Student: The site on this target has a lone aromatic residue, a phenylalanine, set among strands and loops. The protein is UPF0311 protein OHS58_03500 from Actinomycetes, and we start from a helical minibinder.

Target: MTHPELTMELVARLEVLIAEPIDAGVTPAGHRRVIPITGGRVDGPRVTGEVLGIGADWSVVRGDGVAAVTAKYLIRTDDGVVLTVTNPGAFTAPGIVTSPRIEAPEGPYAWLNDAVLVGTLVPLLDGARPRGVSLQFHQVRVK

Starting binder: MLKIITFEEAYEFVKKNMKEILKDPDQWKAFEKLFELFKEHYKGKKKVSENAVYSFLFQAIFYIGWELDR

The two are predicted to dock like this:
């Protein structure tokens, strides 16, 4: 028996806006920095809506120097459904890959509860200034 | 495998990847300060993992860029 091939299909493009980081200092978990999430936009093809202005990224720099992140926030779809996103990852070379989970109520988005998602993340800049992060979520399936 | 690089290589890598941000003189000053603190954190070491450098890069982008809004 051999492992099946996987496919990846784009679910959504996100722009997640942030505010000034809150430096919580060095703790036993590492250097804790919390980055407030203030809003944003989600563009399809499978999910379209807005990022709600409640949430944060709970970043920690581990003792080995790697930053591990976990963002948690809400999306309200254009048709009024509220989704809960939990998106952990680590900043590693050559770029950050995350494993988002999306929790959805019964209805047209319930398939998200069982979806295996992979995310990418790059800085979202306005000239020289960071505004937030640009993300893409892809669903991984067996081919 | 995890690549280990010198702090000189890390500096040039991070500077290259922050090129647009570092056009601002205040951001340049903040970067220099943060990079020295990064090196001091690893006091006694000549090299640093590529993953730690990438983590520093991302943190520097968001921390330095935000300082101008204060």
């Amino acid at each position: 028996m051999t492992h099946p091939e996987l496919t990846m299909e784009l679910v959504a493009r996100l722009e997640v806006l942030i505010a000034e980081p809150i430096d919580a200092g060095v703790t036993p978990a590492g250097h804790r920095r919390v980055i407030p999430i203030t809003g944003g936009r989600v563009d399809g093809p499978r999910v379209t809506g807005e990022v709600l202005g409640i949430g944060a990224d709970w970043s920690v720099v581990r003792g080995d120097g790697v930053a591990a992140v976990t963002a948690k926030y809400l999306i309200r779809t254009d048709d009024g459904v509220v989704l809960t996103v939990t998106n952990p990852g680590a900043f590693t070379a050559p770029g950050i890959v995350t494993s988002p989970r999306i929790e959805a109520p019964e209805g047209p988005y319930a398939w998200l509860n069982d979806a295996v998602l992979v995310g990418t993340l790059v800085p979202l800049l306005d000239g020289a200034r960071p505004r937030g992060v640009s993300l893409q979520f892809h669903q991984v399936r067996v081919k | 495998m995890l690549k280990i690089i010198t702090f000189e290589e890390a500096y040039e890598f991070v500077k290259k990847n922050m090129k647009e941000i570092l056009k601002d003189p205040d951001q340049w000053k903040a970067f220099e300060k943060l990079f020295e603190l990064f090196k001091e954190h690893y006091k006694g070491k000549k090299k640093v993992s590529e993953n730690a450098v990438y983590s520093f890069l991302f943190q520097a982008i968001f921390y330095i860029g935000w300082e101008l809004d204060r």

Tutor: Every structure and binding outcome here comes from a prediction model, and none is measured. Each round changes the binder and is compared with the incumbent, the best design so far.

Student: We begin with Y to T at position 54 and G to L at 65. The tyrosine lies along target T92 to G95, and the glycine grazes target R129 and P130. Would I regret ordering that?

Tutor: Not really; predicted binding is about unchanged, so the starting design stays. Threonine only brushes target F91 to A93, while leucine reaches target A128 and P130. Loss and gain may cancel.

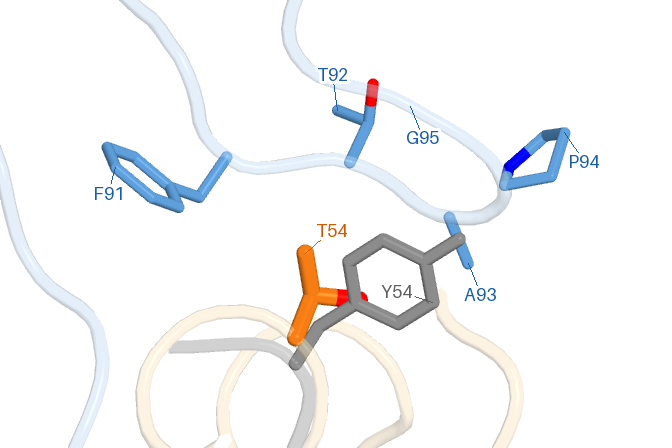
Y to T at position 54 beside target F91 to G95, with the old side chain gray, the new one orange and the target blue. Throughout, dashed lines are the polar contacts of just the one model drawn; a bond that most other predictions lack is treated as absent in the text.

Student: Next come E to Q at position 20, S to R at 55 and Y to F at 63. The glutamate has no stable contact, the serine hydrogen-bonds to the backbone of target A67 and F91, and the tyrosine touches target R33. Does this reduce binding?

Tutor: Yes, the prediction is weaker, with no reliable bound arrangement. Arginine may be too long for the serine's snug spot, though it isn't tested alone.

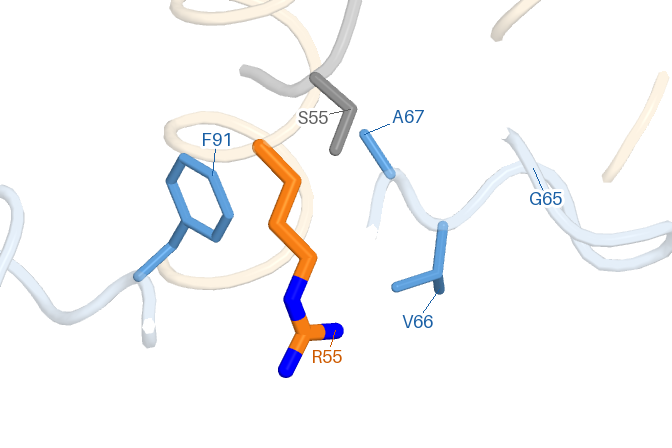
S to R at position 55, near target V66, A67 and F91.

Student: Take F to L at position 58, Q to L at 59 and W to Y at 66. F58 rests on target F91, L121 and P123, Q59 skims target R33, V61 and A67, and W66 covers target A19 to P21. Stronger or weaker?

Tutor: Weaker, as modelled, and the binder can't be placed with confidence. Shrinking two aromatic side chains together plausibly removes too much hydrophobic surface.

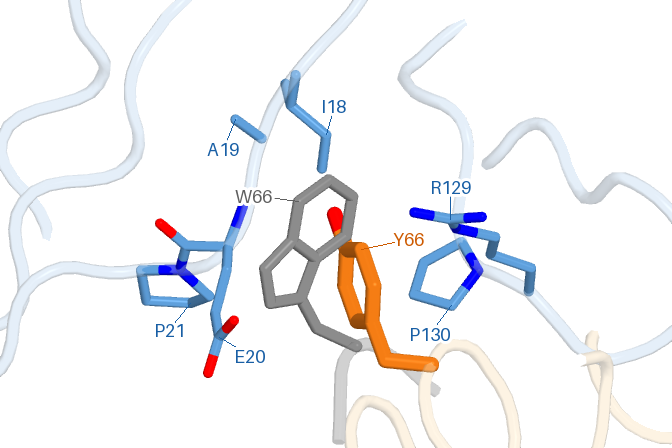
W to Y at position 66, near target I18 to P21 and P130.

Student: Neither residue in L to E at position 37 and L to V at 68 has a steady hold on the target. Is it correct that this variant outperforms the incumbent?

Tutor: It is predicted to, and both changes carry forward. The new residues don't engage the target either. Binder H41 gains contact with target D64 and G65, and binder N51 bonds to target F91's backbone, while some other packing is lost. The helices may settle differently, but the contacts don't show why.

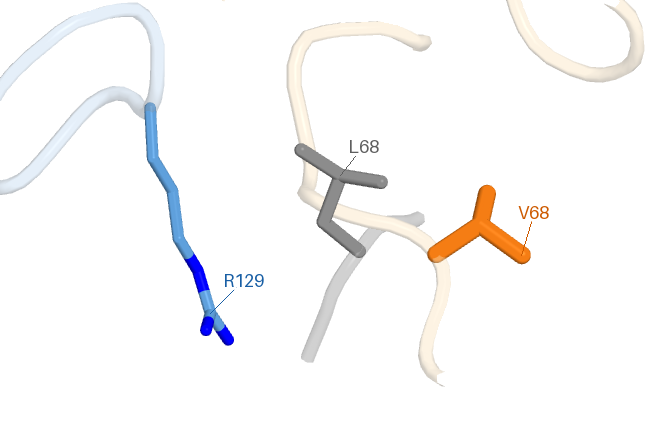
L to V at position 68, shown with target R129.

Student: How about F to L at position 38, N to D at 51 and I to F at 61? F38 grazes target G65, N51 bonds to the backbone of target F91 and A93, and I61 sits on target P123. An order I'd regret?

Tutor: Probably; expected binding falls, and no dependable complex emerges. Aspartate cannot donate hydrogen bonds as asparagine does, which is one candidate cause.

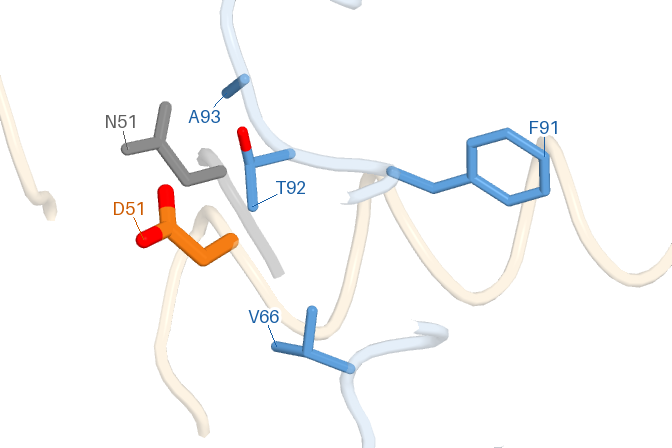
N to D at position 51, near target V66 and F91 to A93.

Student: Now F to Q at position 62, Y to L at 63 and E to W at 67. F62 packs against target I18, P123, P130 and V133, Y63 meets target R33, V61 and S59, and E67 has no regular partner. Does binding drop?

Tutor: Yes, in the prediction. Glutamine barely reaches the hydrophobic patch, leucine touches target P21 and R33, and tryptophan finds nothing. Losing the ring at 62 is the likeliest cost.

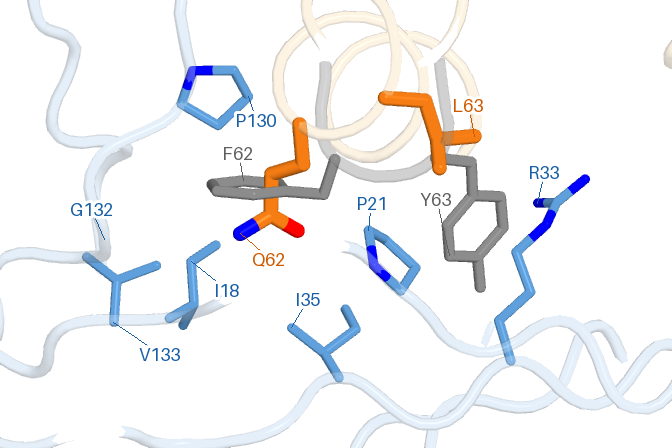
F to Q at position 62 and Y to L at 63, near target I18, P21, R33, P130 and V133.

Student: Consider H to K at position 41, Y to F at 42 and Y to F at 54. H41 and Y42 hydrogen-bond to the backbone of target G63 to G65, and Y54 touches target A93 and P94. A stronger binder or a weaker one?

Tutor: Neither; computed binding is equivalent, and the incumbent stays. F54 spreads across target F91 to I96 and F42 leans on target D64, but those backbone bonds go and lysine sits near the similarly positive target R33. Repulsion may offset better packing.

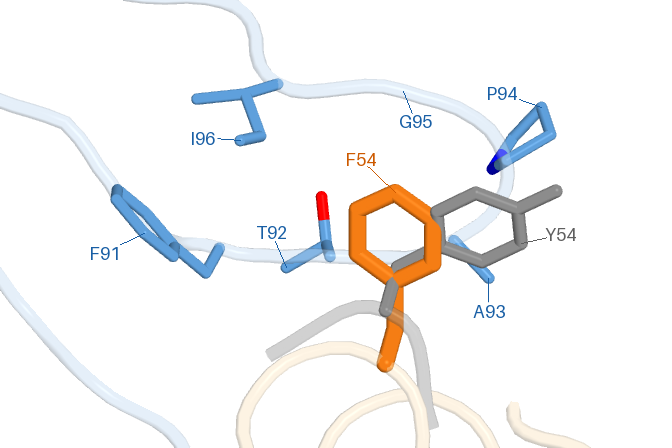
Y to F at position 54, beside target F91 to I96.

Student: Suppose Y to F at position 54 comes with I to V at 21, whose isoleucine touches target A128. Is it fair to say that beats the incumbent?

Tutor: No, it is predicted to underperform. Valine meets target L125 instead, F54 covers only target T92 to G95, and binder H41 loses some packing. The shorter side chain at 21 may shift the fit.

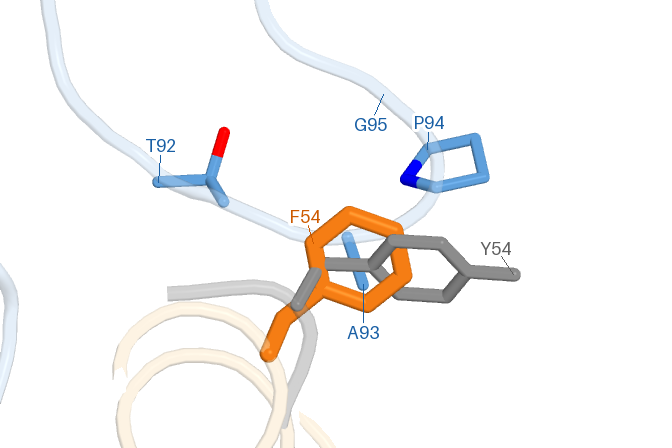
Y to F at position 54, beside target T92 to G95.

Student: Then there's Y to F at position 54 with S to T at 55 and D to N at 69. The serine touches target V66 and F91 and bonds to target A67's backbone; the aspartate has no lasting contact. Would I regret this one?

Tutor: No, predicted binding improves, and all three are kept. F54 spans target F91 to I96, threonine retains the bond while also packing on target A67, and N69 meets target R129. Threonine's extra methyl may fill a small gap, but the credit belongs to the set.

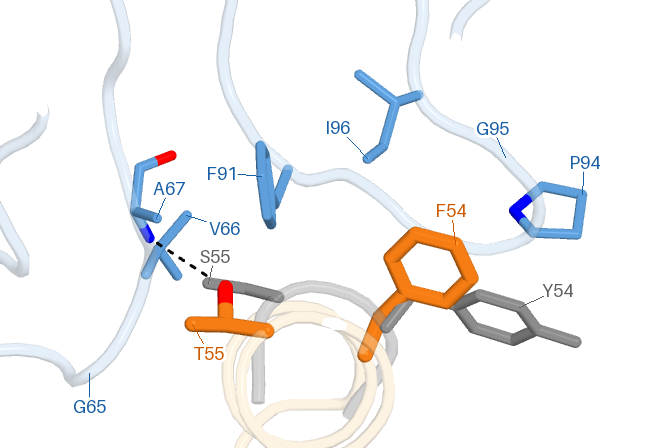
Y to F at position 54 and S to T at 55, near target V66, A67, F91 and P94 to I96.

Student: What of Y to F at position 42 and Q to N at 59? The tyrosine now just brushes target D64 and G65, and the glutamine target R33, V61 and A67. Is binding reduced?

Tutor: No, it is expected to increase, making this the incumbent. F42 packs against target D64, N59 lightly touches target R33, V61 and F91, and binder T55 picks up target G65. Trimming both side chains may let the surfaces sit closer.

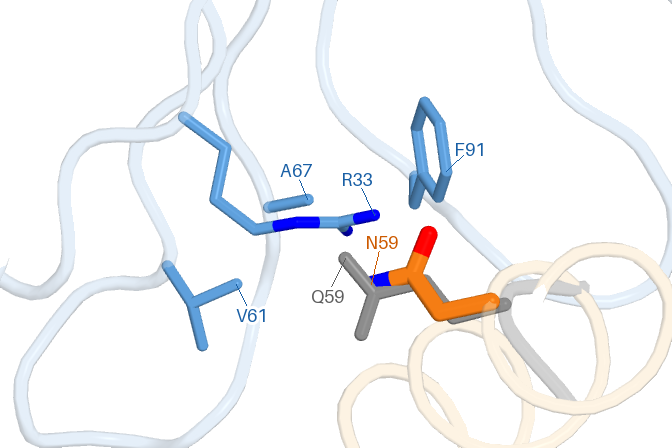
Q to N at position 59, near target R33, V61, A67 and F91.

Student: Next is F to L at position 54, where the ring spans target F91 to I96, with G to L at 65, which skims target A128 and P130. Stronger or weaker?

Tutor: Far weaker by prediction, with no trustworthy placement. Leucine at 65 was tolerated in the opening round, so the trouble may lie in this pairing or in the altered design around it.

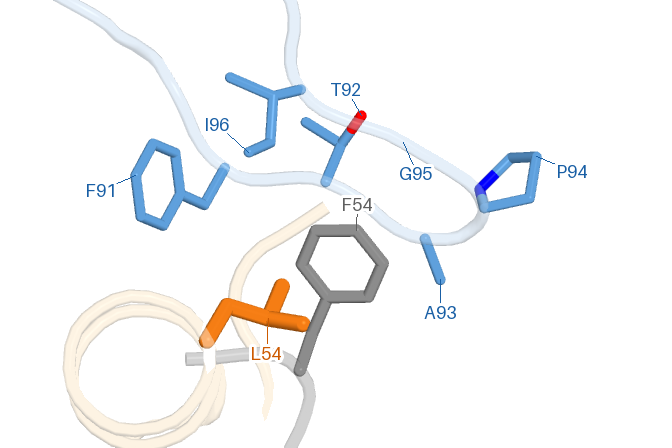
F to L at position 54, beside target F91 to I96.

Student: Try F to W at position 54, F to Y at 58 and F to D at 62. Besides F54's loop contacts, F58 packs on target F91, I96 and L121 to P123, and F62 on target I18, P123, P130 and G132. Does it outperform the incumbent?

Tutor: No, modelled binding is worse. W54 touches only target A93 to G95, and Y58 loses target L121 and V122. D62 forms a salt bridge with target R33 but abandons the hydrophobic patch, probably a poor trade.

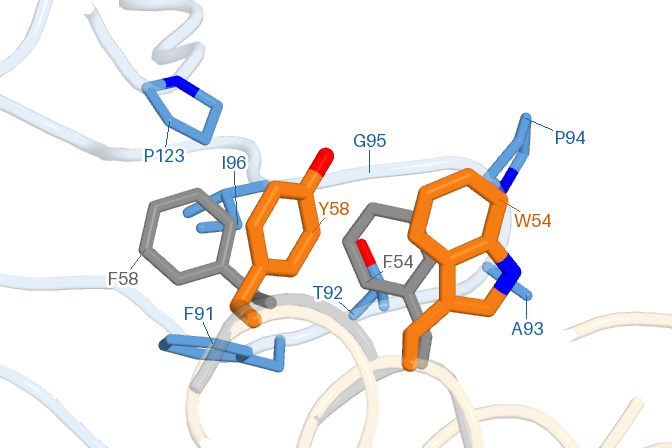
F to W at position 54 and F to Y at 58, near target F91 to I96 and P123.

Student: Would I regret A to L at position 52, I to F at 61 and G to V at 65? The alanine sits against target G65, the isoleucine against target L125, and the glycine barely meets target A128 and P130.

Tutor: Very probably; predicted binding is far worse, and no convincing complex forms. All three add bulk, so crowding is plausible, especially where alanine lies against a glycine's backbone.

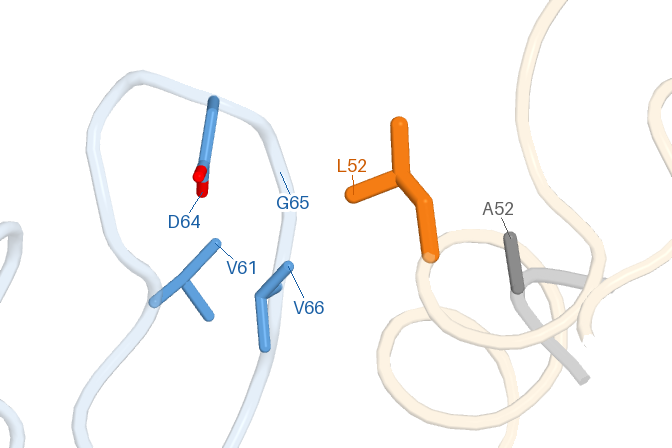
A to L at position 52, near target V61 and D64 to V66.

Student: Pair F to L at position 54 with F to Y at 58, replacing the two rings that share target F91 and I96. Does that reduce binding?

Tutor: No, computed binding holds, though the incumbent stays. Leucine keeps just target F91 and G95, tyrosine retains most of the old packing, and binder I21 gains target L125 and A128, perhaps compensating. So leucine at 54 needn't cause the earlier collapse by itself.

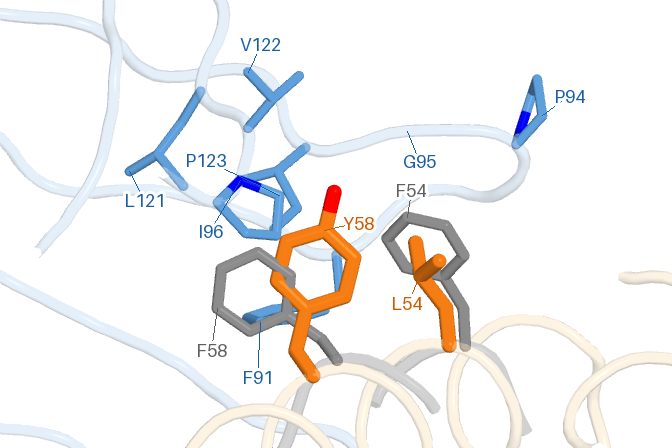
F to L at position 54 and F to Y at 58, near target F91, G95, I96 and L121 to P123.

Student: Now F to R at position 42, N to M at 51 and F to W at 58. F42 rests on target D64, N51 bonds to target A93's backbone, and F58 lies between target F91 and P123. Which way does it go?

Tutor: Toward a far weaker predicted binder. Tryptophan keeps its neighbors and adds target V133, but arginine only grazes target G65, methionine loses the backbone bond, and binder H41 loses its bond to target G63. Those lost anchors may outweigh the larger ring.

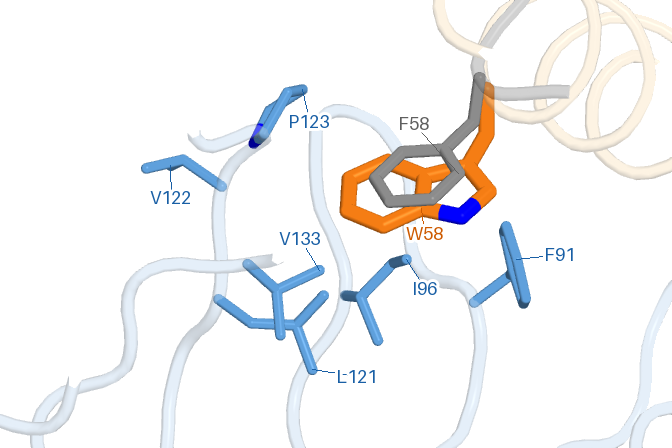
F to W at position 58, near target F91, I96, L121 to P123 and V133.

Student: Here are F to Y at position 13, D to T at 24 and Y to D at 63. None of the old residues holds a steady target contact in the incumbent. Is the variant better?

Tutor: Yes, it is predicted to outperform, and all three carry forward. Y13 and T24 stay off the interface, while D63 forms a salt bridge with target R33. That likely helps, since here the charge pairs up without sacrificing binder F62.

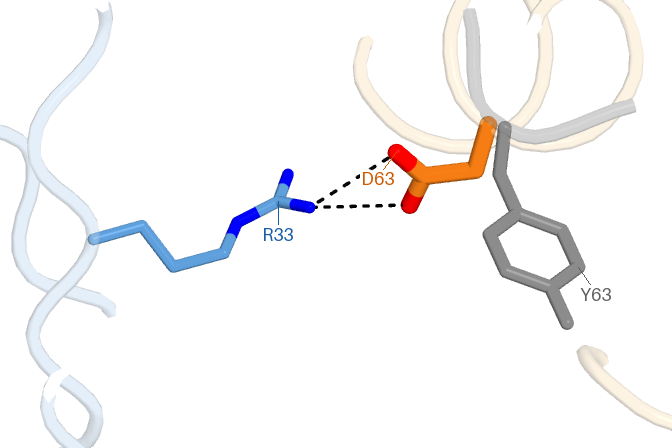
Y to D at position 63, beside target R33.

Student: And F to Y at position 54 with D to Y at 63? The ring lies on target F91 and A93 to I96, and the aspartate pairs with target R33. Would I regret it?

Tutor: Probably; expected binding worsens. Y54 keeps the same neighbors, but Y63 has no stable partner. That points to the lost salt bridge, although the added hydroxyl at 54 could also cost something.

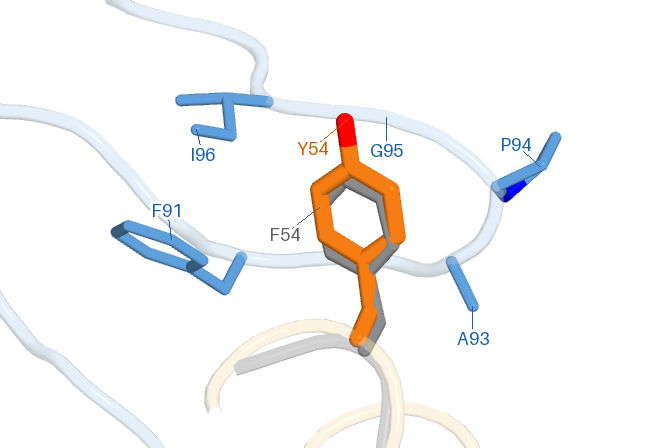
F to Y at position 54, beside target F91 and A93 to I96.

Student: Which design is best overall?

Tutor: The one that introduced aspartate at 63. It is predicted to bind far better than the start, with a confidently modelled interface.

Final binder: MLKIITFEEAYEYVKKNMKEILKTPDQWKAFEKLFEEFKEHFKGKKKVSENAVFTFLFNAIFDIGWEVNR

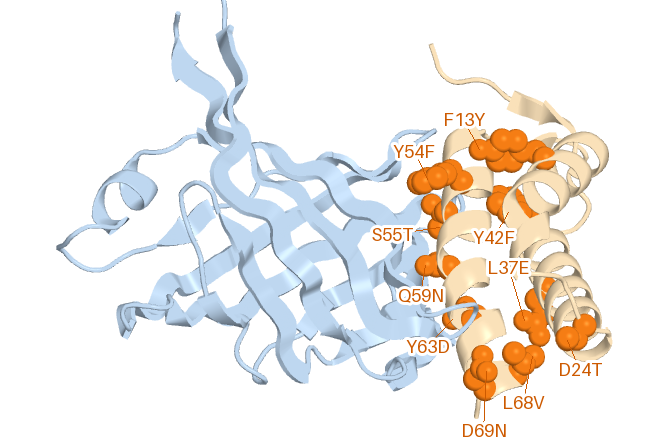
The final complex, with the target pale blue, the binder pale orange and side chains that differ from the start as orange spheres.

Student: What does this target want from a binder?

Tutor: The predictions favor an aromatic stripe along the binder's third helix: F54 on target F91 and the adjoining loop, F58 between target F91 and P123, F62 on target I18 and P123, and W66 over target A19 to P21. Position 54 tolerates some variety, and 58 can accept tyrosine.

Around that stripe, they favor small residues at binder 52 and 55, and backbone hydrogen bonds from binder H41, N51 and T55 to target G63, A93 and A67 respectively. Binder F42 rests on target D64. At the rim, binder D63 pairs with target R33 and binder R70 with target E20.

Since changes came in groups, the cautions are inferences: avoid bulk at 52, 55 and 61, polar residues at 62, losing the amide at 51, and positive charge near target R33.